Interviewer: The target is a bacterial SCP2 domain-containing protein: MSKNPFLSEAWLDAIIALQEEYDGQLPPPAVKMKMNQIVKGMPFGDEVLHFHLDSSEGAGKLGKGHVDGADVTVTTDYDTARALVVDQNQAAAMQAFMSGRIKVDGDMTKIMTPQPPKNDAQKELDQKIMEMTS

The starting minibinder is: SEALELLDEHYEKLKELTDDPDELEKVYEAAKARVEYEIENGEDEDEILYRVEIYILQLYMLYYYLKRRRR

Computed backbone of the complex, before any changes:
């Protein structure tokens, strides 16, 4: 499995393809939500990346660009996003939030609601995502 | 359990400070229910504590978010 830089166009395409492969196999979301993401300071392409996460009709799915009617918009920068997702650095999350490097506009309680237990398919998907990310 | 005690300790601190007790309580109750579910199903104690640390982080982030919105 080839590796793609985190949040690159190739990475996004690979995530979308993986989501289609696992469609119907993942646990239902704890909360139905549409979340728009803004990532500043991108190291490739345009300086700002827009994408969304949509759990309004089933397990959450990543898509390119923003959607109308999002419940929440999260703004951060590439280095912060990488620390949270790739490095799984929880201390960095609080530090970034307190310093304003993560901004949340909208329904914060939906973001803070605990996720459902992972089934085996979700665990497998998570592992494949980590294996394909550089 | 140690996980529930830790979660409750931090929630009680935030409850005394917050101007938004209903929103904080909703997230706390969801976190508590998840921890109780995991305990009843025999999940690994170290995994439960790890998730509780995440839930506590989420409660503090919610507290500060709501406090800033009032400004």
């Amino acid at each position: 499995m080839s590796k793609n830089p985190f949040l690159s166009e190739a990475w996004l395409d690979a995530i979308i393809a993986l989501q289609e492969e696992y469609d119907g196999q993942l646990p239902p979301p704890a909360v139905k939500m549409k979340m728009n993401q803004i990532v500043k300071g991108m190291p490739f392409g345009d300086e700002v990346l827009h994408f969304h996460l949509d759990s309004s009709e089933g397990a959450g799915k990543l898509g390119k660009g923003h959607v109308d009617g999002a419940d929440v918009t999260v703004t951060t920068d590439y280095d912060t996003a990488r620390a949270l997702v790739v490095d799984q650095n929880q201390a960095a999350a609080m530090q970034a939030f307190m310093s304003g490097r993560i901004k949340v506009d909208g329904d914060m309680t939906k973001i803070m609601t605990p996720q459902p237990p992972k089934n085996d398919a979700q665990k497998e998907l998570d592992q494949k995502i980590m294996e394909m990310t550089s | 359990s140690e996980a529930l005690e830790l979660l409750d300790e931090h929630y009680e601190k935030l409850k005394e400070l917050t101007d938004d007790p209903d929103e904080l309580e909703k997230v706390y109750e969801a976190a508590k229910a998840r921890v109780e579910y995991e305990i009843e199903n025999g999940e690994d104690e170290d995994e439960i504590l790890y998730r509780v640390e995440i839930y506590i982080l989420q409660l503090y982030m919610l507290y500060y978010y709501l406090k800033r919105r009032r400004r």

Designer: Every structure and effect here comes from computational prediction, not measurement.

Interviewer: Binder Y65 lies against target F97, V104 and M108 and hydrogen-bonds to G106's backbone. True or false: Y65V costs predicted binding.

Designer: True, and the model cannot place the variant confidently. Valine is probably too short to reach those partners.

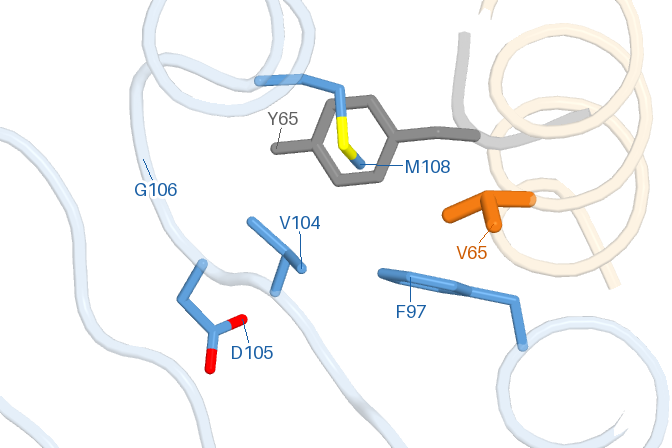
Y65V beside target F97, V104, G106 and M108, with the old side chain gray, the new orange and target residues blue. Here and below, any dashes link polar atoms that lie close in one sampled model; the text counts only contacts that most of the models share.

Interviewer: Binder A31, in helix 2, grazes target P114. Hypothetically, would A31W make binding worse or better?

Designer: Worse, in the prediction, with no reliable binding position. Tryptophan may be too bulky here.

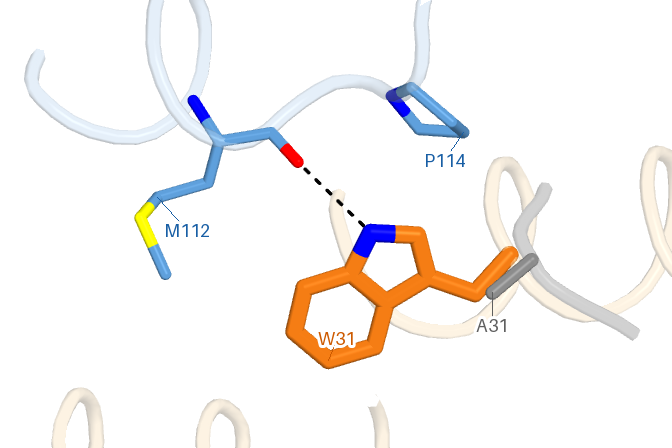
A31W beside target M112 and P114.

Interviewer: Binder E23 rests on target T109. Does E23N do anything to binding?

Designer: Yes, it weakens predicted binding. Placement becomes uncertain, so the contacts offer no explanation.

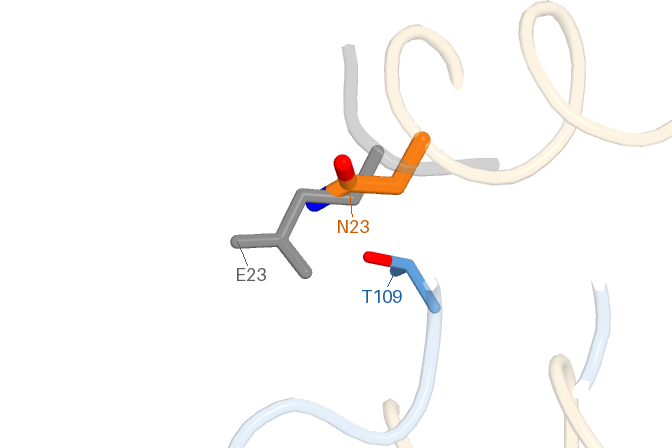
E23N beside target T109.

Interviewer: Back at the alanine brushing target P114, is the A31M variant a weaker or stronger partner?

Designer: Far stronger, as modelled, and it becomes the reference. M31 settles against target P114, as does binder A30. Flexible, nonpolar methionine seems to fill space that alanine leaves empty.

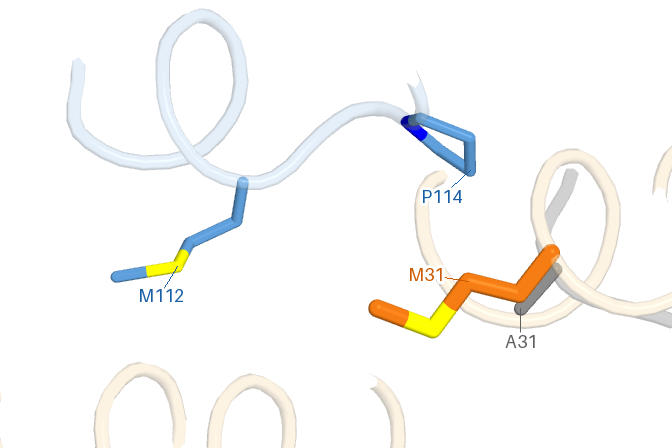
A31M beside target M112 and P114.

Interviewer: Binder R34 touches target P117 and hydrogen-bonds to the backbone of Q115 and P116. True or false: R34N costs binding.

Designer: False; predicted binding is about the same, and the reference stands. N34 keeps the Q115 bond and P117 contact, which may suffice.

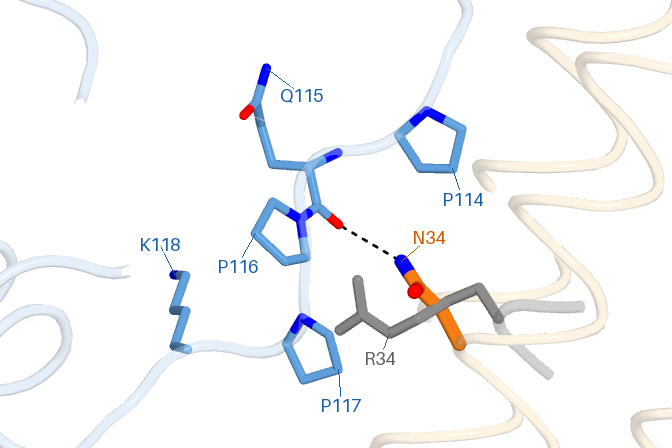
R34N beside target P114 through K118.

Interviewer: Binder M31 sits against target P114. Would M31F make binding worse or better?

Designer: Far worse, by prediction. F31 touches target M112 and P114, but binder E23, Y55 and L62 lose contact with target T109, P114 and M108, respectively. The rigid ring probably displaces its neighbours.

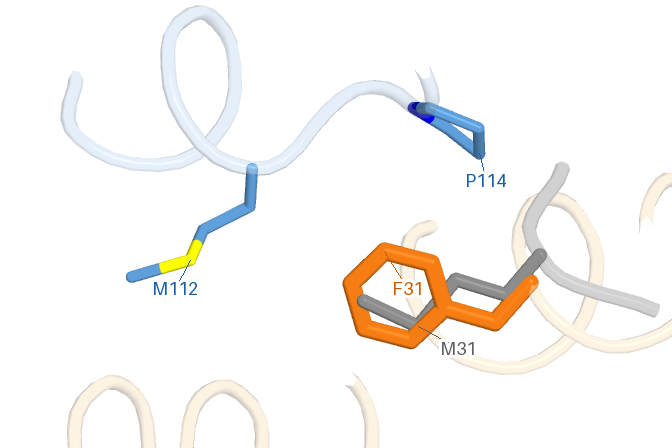
M31F beside target M112 and P114.

Interviewer: M31E with Y65F changes the residues on target P114 and around target F97, respectively. Does the pair affect binding?

Designer: Yes, predicted binding falls sharply, leaving no dependable placement. Burying a charge against proline could hurt, as could losing tyrosine's hydroxyl, but the effects cannot be separated.

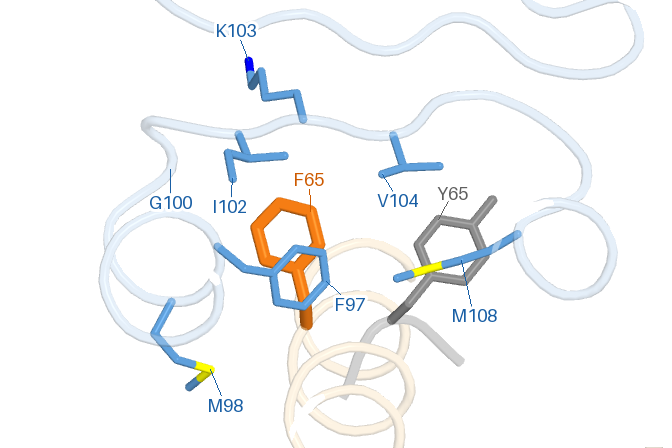
Y65F, with the variant laid onto the earlier design's pose, beside target F97, V104 and M108.

Interviewer: In helix 3, binder Y50 skims target Q90, and Y55 leans on target P114. Is the variant with Y50Q and Y55W a weaker or stronger partner?

Designer: Weaker, the model suggests. Q50 makes no lasting contact, while W55 stays on P114. Binder Q58 gains a hydrogen bond to target M112's backbone, but binder A30 leaves P114. Crowding by tryptophan is plausible, though either substitution could be responsible.

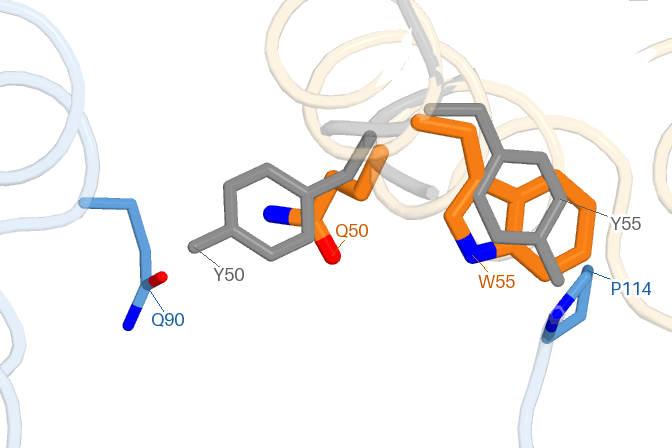
Y55W and Y50Q beside target Q90 and P114.

Interviewer: True or false: Y55T, replacing that same tyrosine on target P114, costs binding.

Designer: True, the predicted loss is large, and the binder's position becomes uncertain. Aromatic rings stack well against proline, and threonine probably cannot supply that surface.

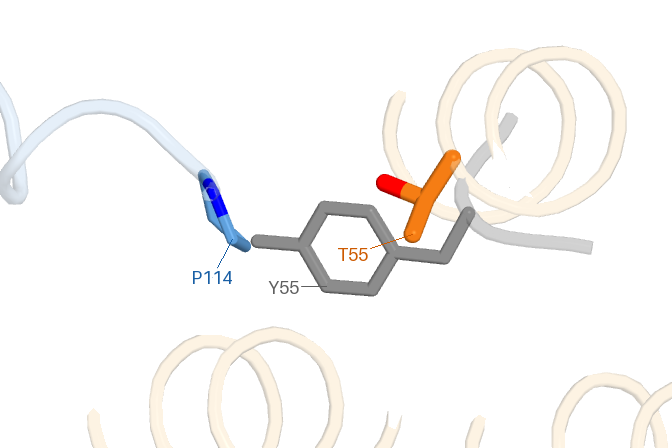
Y55T beside target P114.

Interviewer: Binder V27 nestles against target T109 and M112. Hypothetically, is binding worse or better with V27H?

Designer: Worse, as computed. H27 keeps only M112, and binder E23, M31 and I54 lose contacts. New ones appear, including a salt bridge from binder E43 to target K123, suggesting that the larger, polar ring shifts the binder.

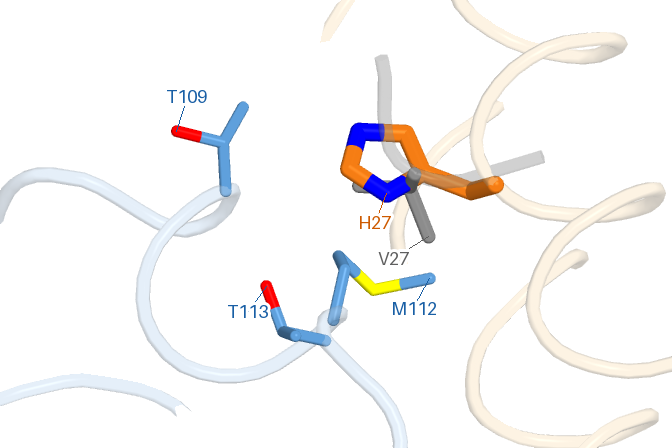
V27H beside target T109, M112 and T113.

Interviewer: Binder Y50 and Y60 only brush target Q90 and M94, respectively. Do Y50F and Y60H together do anything?

Designer: Not really; the prediction is neutral, so neither is kept. F50 has no persistent contact and H60 still just grazes M94, so both seem peripheral.

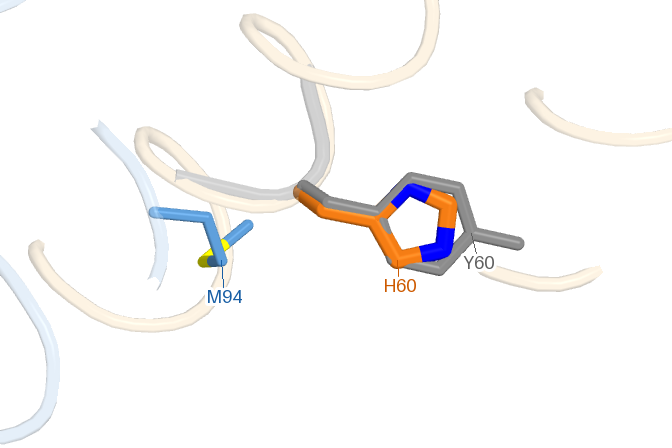
Y60H beside target M94.

Interviewer: Binder Q58 presses on target M112. Is the Q58R variant a weaker or stronger partner?

Designer: Stronger, by prediction, and it becomes the reference. R58 touches the same methionine. Its longer chain may cover it better, but the contacts don't explain the gain.

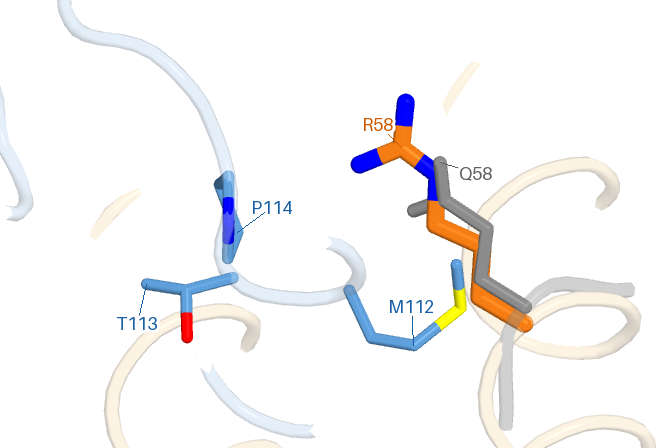
Q58R beside target M112, T113 and P114.

Interviewer: Binder E38, in helix 2, has no consistent target contact. True or false: E38Y costs binding.

Designer: False; predicted binding improves, and Y38 joins the reference. It reaches target P117, probably giving that proline an aromatic surface to rest on. Meanwhile, binder R34 gains contact with target P114 and binder A30 loses it.

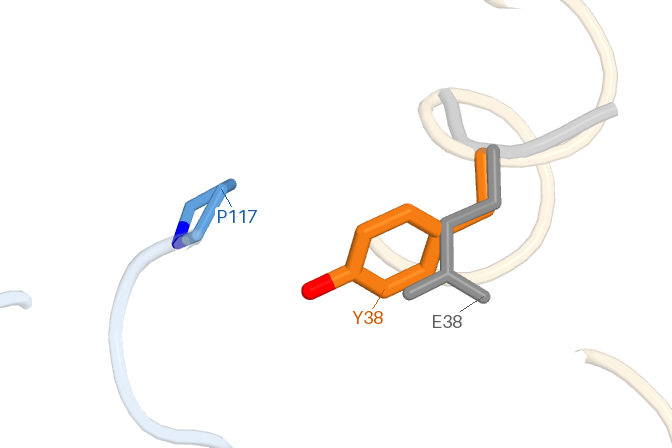
E38Y beside target P117.

Interviewer: Binder R34 now lines target P114, P116 and P117 and hydrogen-bonds to Q115's backbone. Would R34L make binding worse or better?

Designer: Neither, in the model, so arginine stays. Leucine retains P114 and P117 without the hydrogen bond, suggesting that nonpolar contact can serve here.

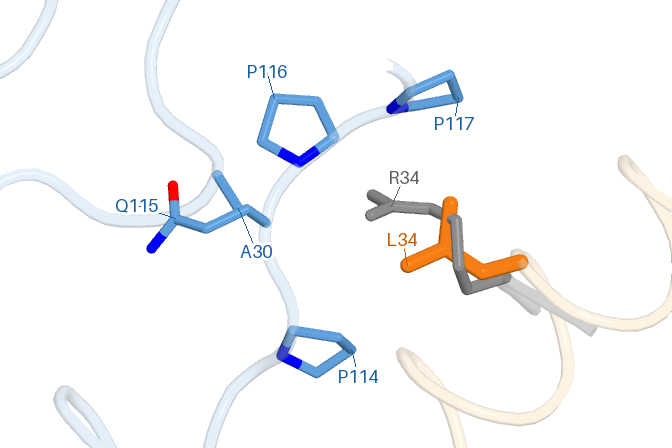
R34L beside target P114 through P117.

Interviewer: Does R34H, replacing that same arginine along the target's prolines, affect binding at all?

Designer: Yes, it weakens computed binding. H34 keeps P114 and the Q115 bond but loses P116 and P117. Asparagine and leucine both keep P117, so that loss may be what matters.

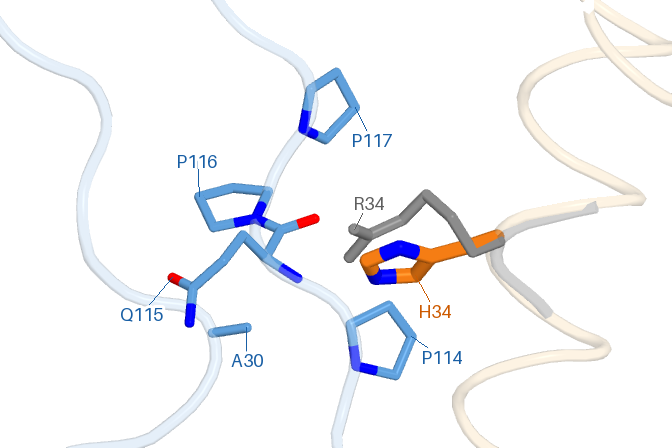
R34H beside target P114 through P117.

Interviewer: Binder L57 now scarcely reaches target M94, and R71, at the binder's tail, has no stable contact. Is the variant with L57M and R71Q a weaker or stronger partner?

Designer: Stronger, as predicted, and both enter the reference. M57 lies against target Q90 and M94, while Q71 remains unengaged. Methionine's reach may help, but neither substitution is assessed alone.

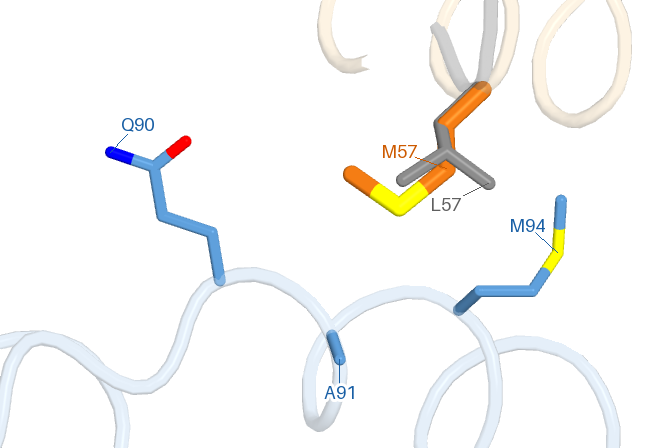
L57M beside target Q90, A91 and M94.

Interviewer: Which design comes out best overall?

Designer: The one carrying A31M, E38Y, L57M, Q58R and R71Q, with a confidently modelled interface and far better predicted binding than the start: SEALELLDEHYEKLKELTDDPDELEKVYEAMKARVEYYIENGEDEDEILYRVEIYIMRLYMLYYYLKRRRQ

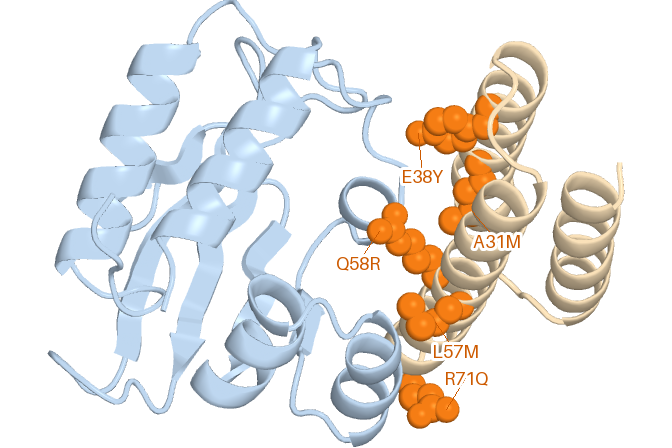
The final complex, with the target pale blue, the binder pale orange and side chains differing from the start as orange spheres.

Interviewer: What does this target want from a binder?

Designer: The predictions favor nonpolar and aromatic surfaces around its proline-rich loop: flexible M31 and aromatic Y55 against target P114, with Y37 and Y38 against target P117. Binder position 34 accepts varied chemistry, apparently provided it reaches P117.

Along the target's helices, they favor binder E23 and compact V27 at target T109, and long R58 at target M112. Binder M57, M61, L62, Y64 and Y65 cover the hydrophobic patch formed by target M94, F97, M98 and M108, although 61, 62 and 64 are never varied.

They argue against bulky rings at binder position 31, histidine at 27 or 34, asparagine at 23, and small side chains in place of Y55 or Y65.